A groove between helices, lined with leucines and bordered by charged side chains, poses a double problem: a binder must cover the nonpolar floor with groups of the right shape while leaving the charges at the rim paired or in water. The site considered here belongs to the archaeal DNA-directed RNA polymerase subunit Rpo11, and the binder is a three-helix miniprotein of 64 residues. All structures and outcomes below are model predictions, with no experimental test behind them.

Target sequence: MELKVLKEEKNILELEIKGEDHTLANLLRGELWNTDGVELASYNLKHPIVSSPILSLNVNKGKPKKALEEALHSIKSKTKEFRSLLKKLN

Starting binder, the first working design: PSSLERRLMDIFEALVAYVRDMREAGGSPKQIERIFVRFAMENFPKSRQGARDLLREVVRLADQ

In silico complex, binder last:
Amino acid sequence: MELKVLKEEKNILELEIKGEDHTLANLLRGELWNTDGVELASYNLKHPIVSSPILSLNVNKGKPKKALEEALHSIKSKTKEFRSLLKKLN
Amino acid sequence: PSSLERRLMDIFEALVAYVRDMREAGGSPKQIERIFVRFAMENFPKSRQGARDLLREVVRLADQ
């Protein structure tokens, strides 16, 4: 997996996610909808078979890279919580 | 890999570890699907099909 920053402006971040299908982009898009300050989160495939997904993120407060980092932390934290709950049931 | 790339890879690693934990606890593929899909729908803005698609990719990685 490789990331290419296509655009980084005050309120806008565009990332190309190389070496992965749309699955990671879709997960990030979903979690970004729950992230404070996010105005728009989407992904696009220029060509369904040969293109890498492009994640697009606009924020109306804070920095877009920080919003992305918060979404990533949230996904990891939720997963860790459920792993811990599973271990208690054993 | 960049710091952001590392953090993105950490997400898949955490999800893979969750599936492996369920296998170690004796979960069947069907039980793991039910548990994982509910987990993803409850914690992430995902449709049921979106949660199944995510599980398919995570299982593919776990089998490597």

## Trial 1: Position 21

Mutating aspartate 21 to valine makes predicted affinity fall sharply. The aspartate, on the binder's first helix, forms a salt bridge with target Arg83. Valine has no charge to offer and suits a helix poorly, and either may explain why the variant cannot be placed reliably on the target.

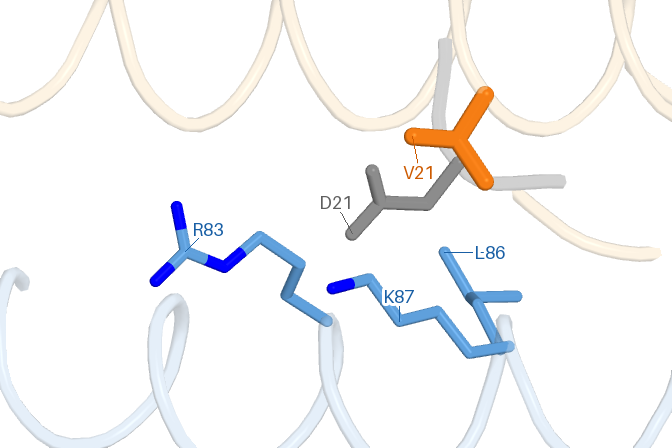
Aspartate 21 (gray) to valine (orange), with target Arg83, Leu86 and Lys87 in blue. Throughout, dashed lines are the polar contacts of just the one model drawn; the text counts only contacts that most of the models share.

## Trial 2: Position 8

With leucine 8 changed to glycine, computed binding goes down steeply. This first-helix leucine lies against target Met1, Leu3, Leu24, Leu28 and Leu72, whereas the mutant has no well-defined binding mode. Glycine both removes the side chain and loosens the backbone, so lost packing need not be the whole cause.

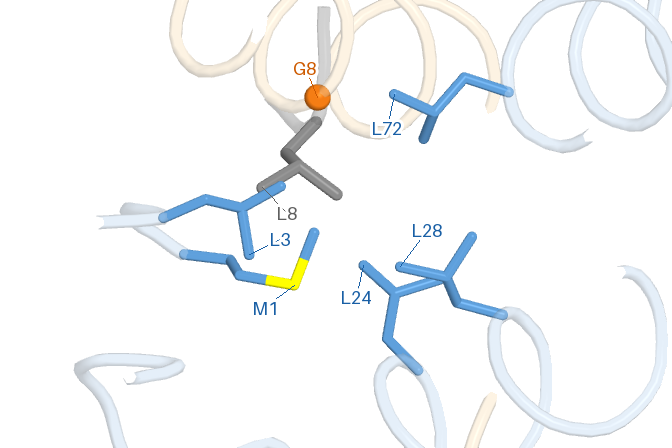
Leucine 8 to glycine, with target Met1, Leu3, Leu24, Leu28 and Leu72.

## Trial 3: Position 17

Changing alanine 17 to glutamate brings a large fall in predicted affinity. The alanine, also on the first helix, touches target Arg83, so an acid might seem a natural partner. Yet no dependable complex emerges, and the contacts do not say why.

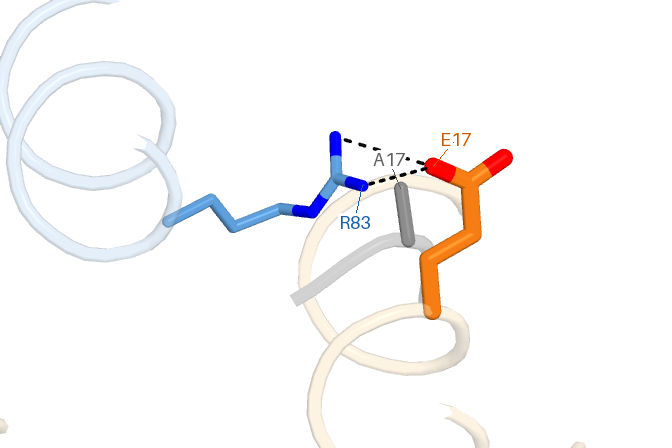
Alanine 17 to glutamate, with target Arg83.

## Trial 4: Position 54

The mutation of leucine 54 to serine sends computed binding far down. From the third helix, the leucine covers target Thr23 and Leu27. A small polar side chain probably cannot shield this patch, and the binder's placement becomes uncertain.

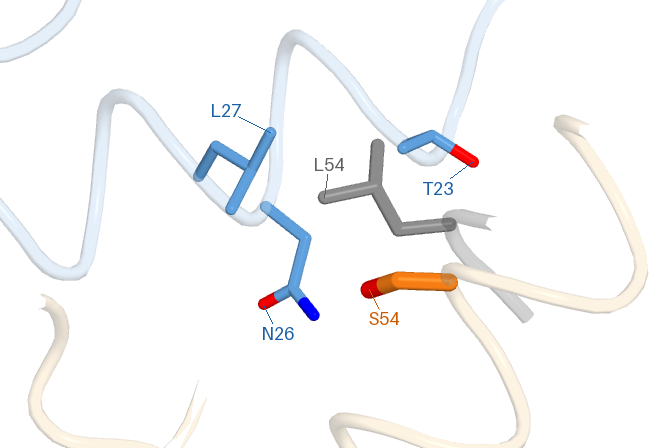
Leucine 54 to serine, with target Thr23, Asn26 and Leu27.

## Trial 5: Position 53

Predicted affinity falls on mutating aspartate 53 to asparagine. This third-helix aspartate only grazes target Thr23, but its neutral counterpart leaves the binder without a clear docking position. So faint a contact does not explain the loss.

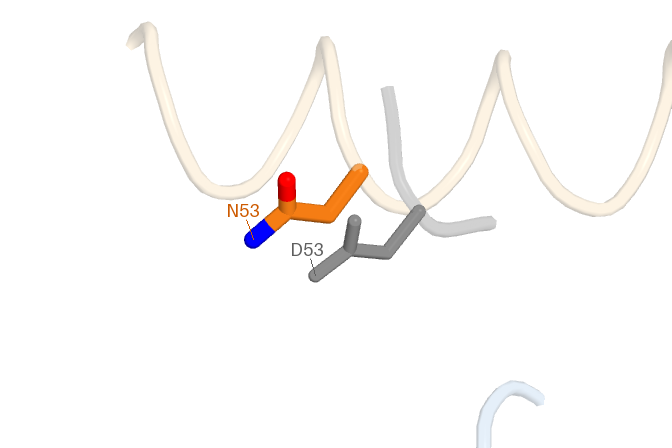
Aspartate 53 to asparagine, with no target residue near enough to show.

## Trial 6: Position 5

Mutating glutamate 5 to tyrosine drives computed binding down markedly. Near the start of the first helix, the glutamate rests against target Glu2 and Leu3 and hydrogen-bonds to the Leu3 backbone. A bulky ring presumably cannot reproduce this arrangement, though the mutant complex is too uncertain to tell.

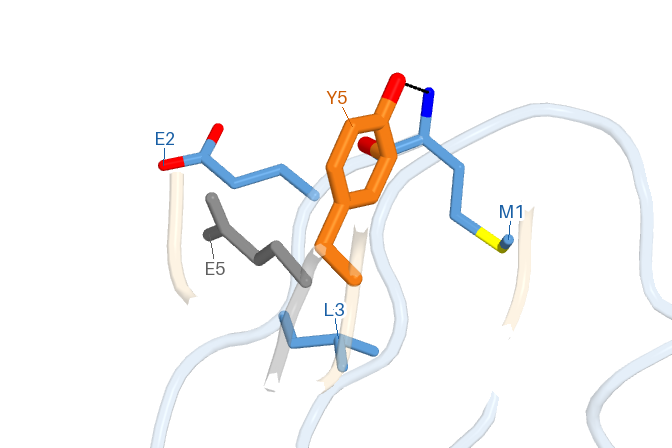
Glutamate 5 to tyrosine, with target Met1, Glu2 and Leu3.

## Trial 7: Position 53

Lengthening aspartate 53 to glutamate makes predicted affinity fall. Again the light touch on target Thr23 gives way to an unresolved complex. Since the charge is preserved this time, charge alone cannot account for both losses at this position.

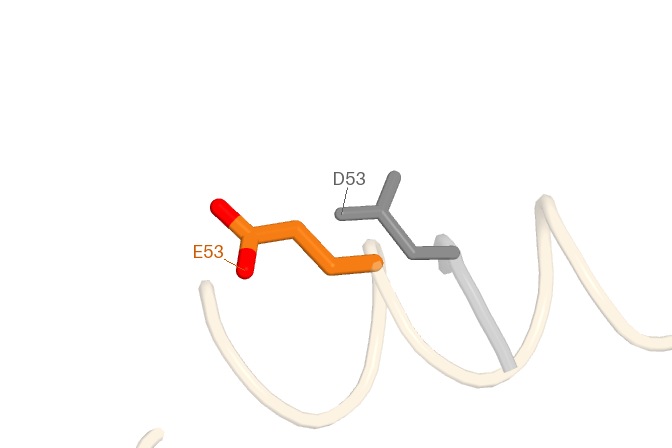
Aspartate 53 to glutamate, with no target residue close enough to draw.

## Trial 8: Position 18

With tyrosine 18 changed to leucine, computed binding goes up steeply. On the first helix, the tyrosine meets target Phe82, Arg83 and Leu86; leucine keeps Phe82 and Arg83 but trades Leu86 for Thr79. Binder Ile35 now reaches target Phe82 as binder Asn43 leaves it, and binder Leu4 gains target Lys65. The smaller aliphatic side chain plausibly lets the helices seat better against the target. The Leu18 variant becomes the working design.

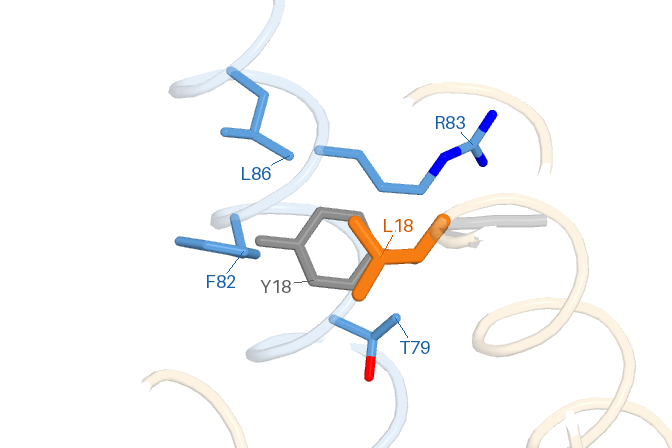
Tyrosine 18 to leucine, with target Thr79, Phe82, Arg83 and Leu86.

## Trial 9: Position 39

Changing phenylalanine 39 to leucine makes predicted affinity fall a long way. The ring, on the second helix, spans target Lys78, Thr79 and Phe82, while leucine retains only Phe82. A broad, flat face seems necessary to cover the nonpolar parts of the lysine and threonine as well.

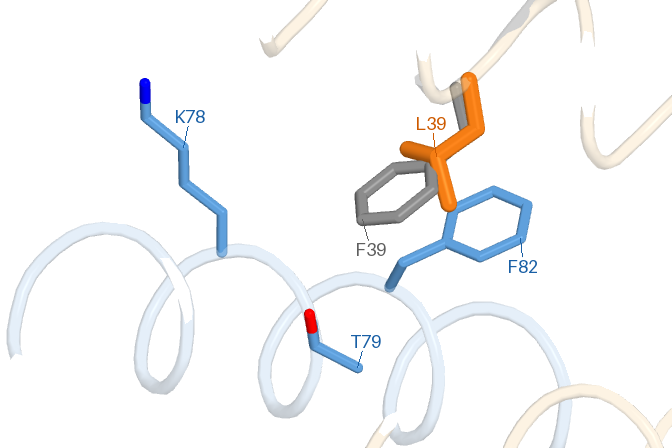
Phenylalanine 39 to leucine, with target Lys78, Thr79 and Phe82.

## Trial 10: Position 15

Computed binding goes down sharply on mutating leucine 15 to tyrosine. From the middle of the first helix, leucine contacts target Thr79, and tyrosine adds Leu27 and Ile75. Wider contact need not mean a better fit: the ring may crowd the interface or bring its hydroxyl into nonpolar surroundings.

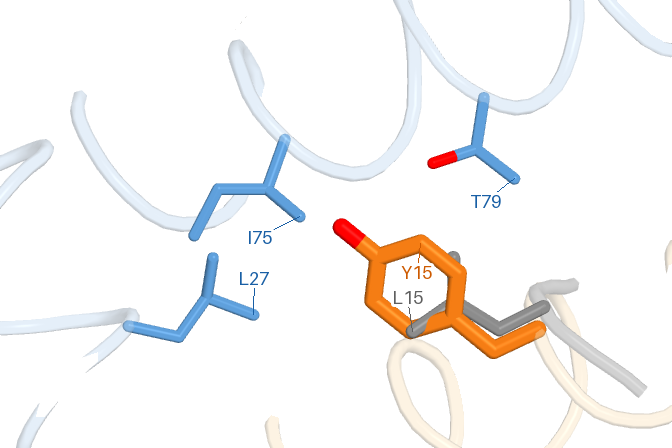
Leucine 15 to tyrosine, with target Leu27, Ile75 and Thr79.

## Trial 11: Position 10

The mutation of aspartate 10 to proline causes a large fall in predicted affinity. The aspartate lies against target Lys76 and pairs with its charge, whereas proline hardly reaches it. Proline also lacks a backbone amide hydrogen and may distort the first helix here. A new contact between binder Leu4 and target Leu15 does not compensate.

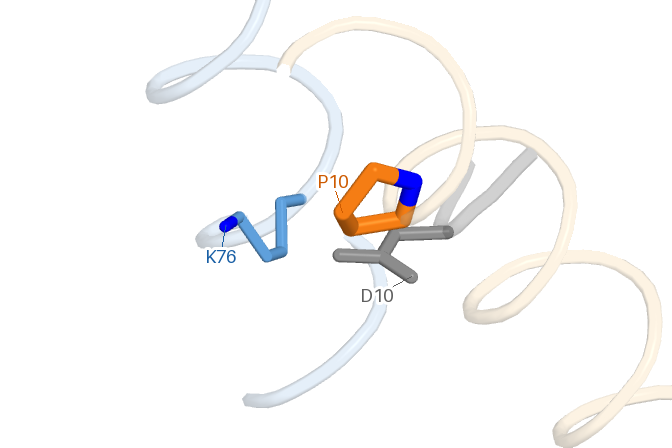
Aspartate 10 to proline, with target Lys76.

## Trial 12: Position 35

On changing isoleucine 35 to tyrosine, computed binding goes down. The second-helix isoleucine leans on target Phe82, but tyrosine finds no lasting partner on the target. Binder Met22 picks up Phe82, and binder Leu4 loses target Lys65. The space beside Phe82 appears to suit the more compact side chain.

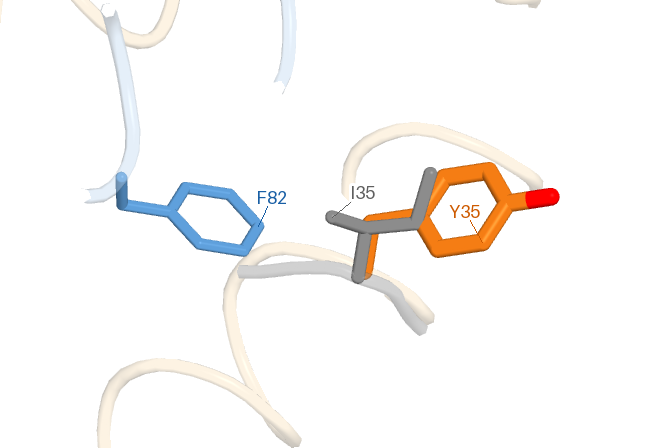
Isoleucine 35 to tyrosine, with target Phe82.

## Trial 13: Position 53

Mutating aspartate 53 to asparagine, now in the Leu18 background, leaves predicted affinity about level. Aspartate skims target His22 and Thr23, and asparagine only Thr23. The contrast with trial 5 suggests that a better-seated binder tolerates changes at its edge. The mutation is not carried forward.

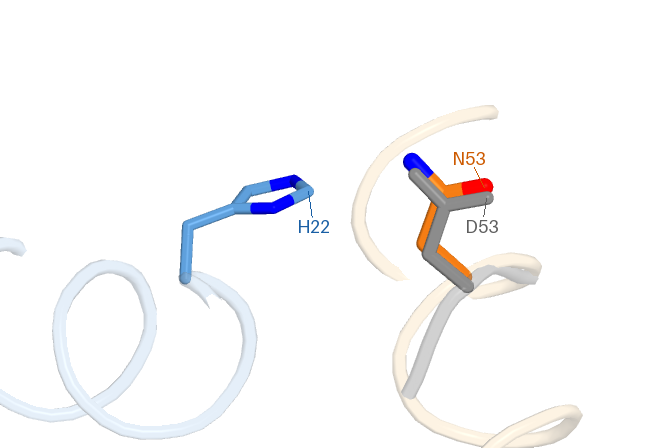
Aspartate 53 to asparagine, with target His22.

## Trial 14: Position 8

Computed binding holds roughly steady on trimming leucine 8 to alanine. Alanine keeps target Met1 but gives up Leu3, Leu24, Leu28 and Leu72, so that packing seems dispensable in this background. Alanine supports a helix better than the glycine of trial 2, although the arrival of Leu18 could equally explain the difference. The working design keeps Leu8.

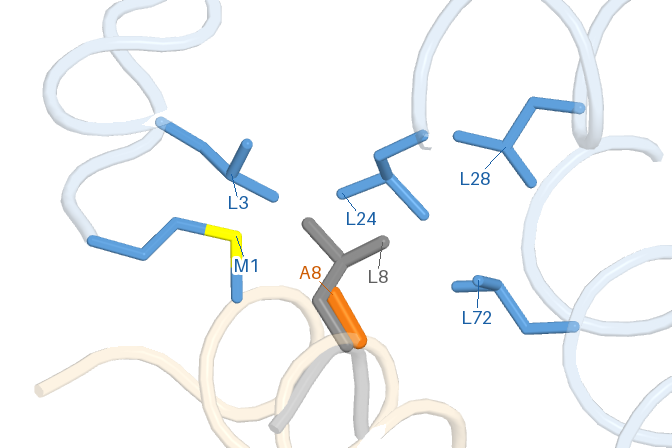
Leucine 8 to alanine, with target Met1, Leu3, Leu24, Leu28 and Leu72.

## Trial 15: Position 17

Changing alanine 17 to aspartate leaves predicted affinity essentially unchanged. Aspartate maintains the contact with target Arg83 and adds a salt bridge, whose benefit may be offset by the cost of shedding water. Both side chain and background differ from trial 3, so the two acids cannot be compared directly. Ala17 stays.

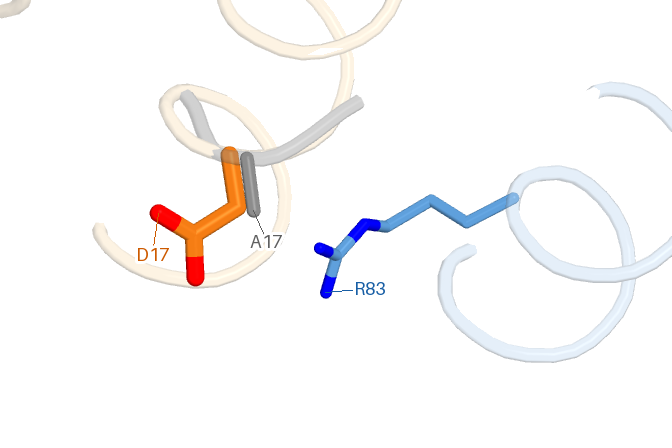
Alanine 17 to aspartate, with target Arg83.

## Trial 16: Position 15

Mutating leucine 15 to proline makes predicted affinity rise. Proline only brushes target Thr79, on which leucine rests, but its neighbours gain ground: binder Ile11 reaches target Leu24 and Leu27, and binder Phe12 reaches Thr23. In exchange, binder Leu4 loses target Lys65, binder Leu8 loses Leu28, and binder Asp10 loses its salt bridge to Lys76. Proline usually disrupts helices, but here its small size or a slight bend may settle the first helix into the groove. Pro15 joins Leu18 in the working design.

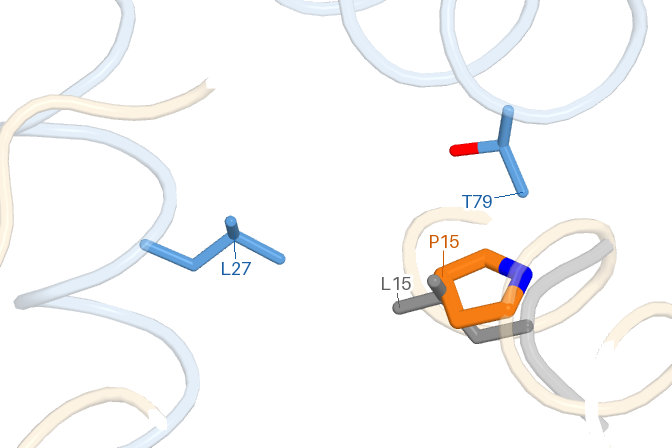
Leucine 15 to proline, with target Leu27 and Thr79.

## Trial 17: Position 46

With lysine 46 changed to isoleucine, computed binding goes up. In the loop between the second and third helices, lysine makes only glancing contact with target Asn26 and Leu27. Isoleucine sits against Asn26, and binder Leu54 regains its contact with target Thr23. A branched, less flexible side chain probably offers a steadier surface to this edge of the site. The mutation is kept.

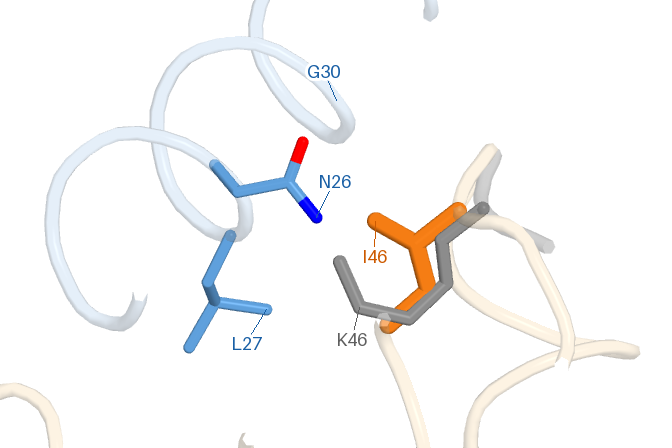
Lysine 46 to isoleucine, with target Asn26, Leu27 and Gly30.

## What the site asks of a binder

The best design overall combines tyrosine 18 to leucine, leucine 15 to proline and lysine 46 to isoleucine, and its predicted affinity is far above that of the start.

Final sequence: PSSLERRLMDIFEAPVALVRDMREAGGSPKQIERIFVRFAMENFPISRQGARDLLREVVRLADQ

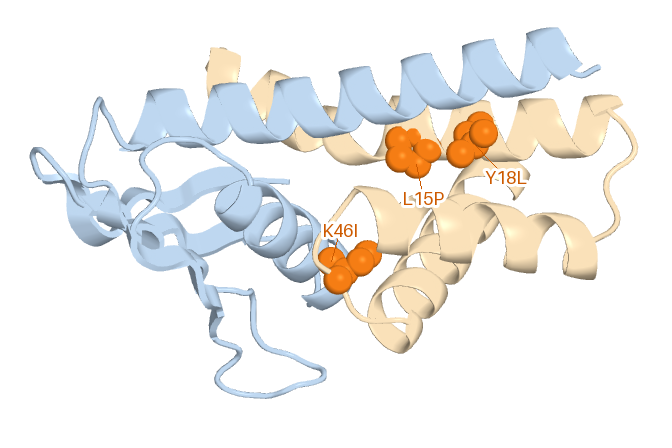
The whole final complex, with the target pale blue, the binder pale orange and the side chains that differ from the start as orange spheres.

The predictions favor a nonpolar stripe along the first helix, where binder Leu4, Leu8, Ile11 and Phe12 cover the target's leucine-rich floor, although alanine can serve at position 8. Around target Thr79 and Phe82, shape matters: leucine is preferred to tyrosine at binder position 18, isoleucine to tyrosine at 35, and phenylalanine to leucine at 39. Proline does best of the residues tried at 15. Along target Thr23, Asn26 and Leu27, the models favor aliphatic side chains at binder positions 46 and 54.

At the rim, the predictions favor keeping binder Glu5 at the backbone of target Leu3, and binder Asp21 opposite target Arg83, though a further salt bridge to that arginine brings no gain. They disfavor tyrosine at 5, 15, 18 and 35, proline at 10 and serine at 54, and, at least in the starting background, glycine at 8, glutamate at 17 and either replacement of Asp53.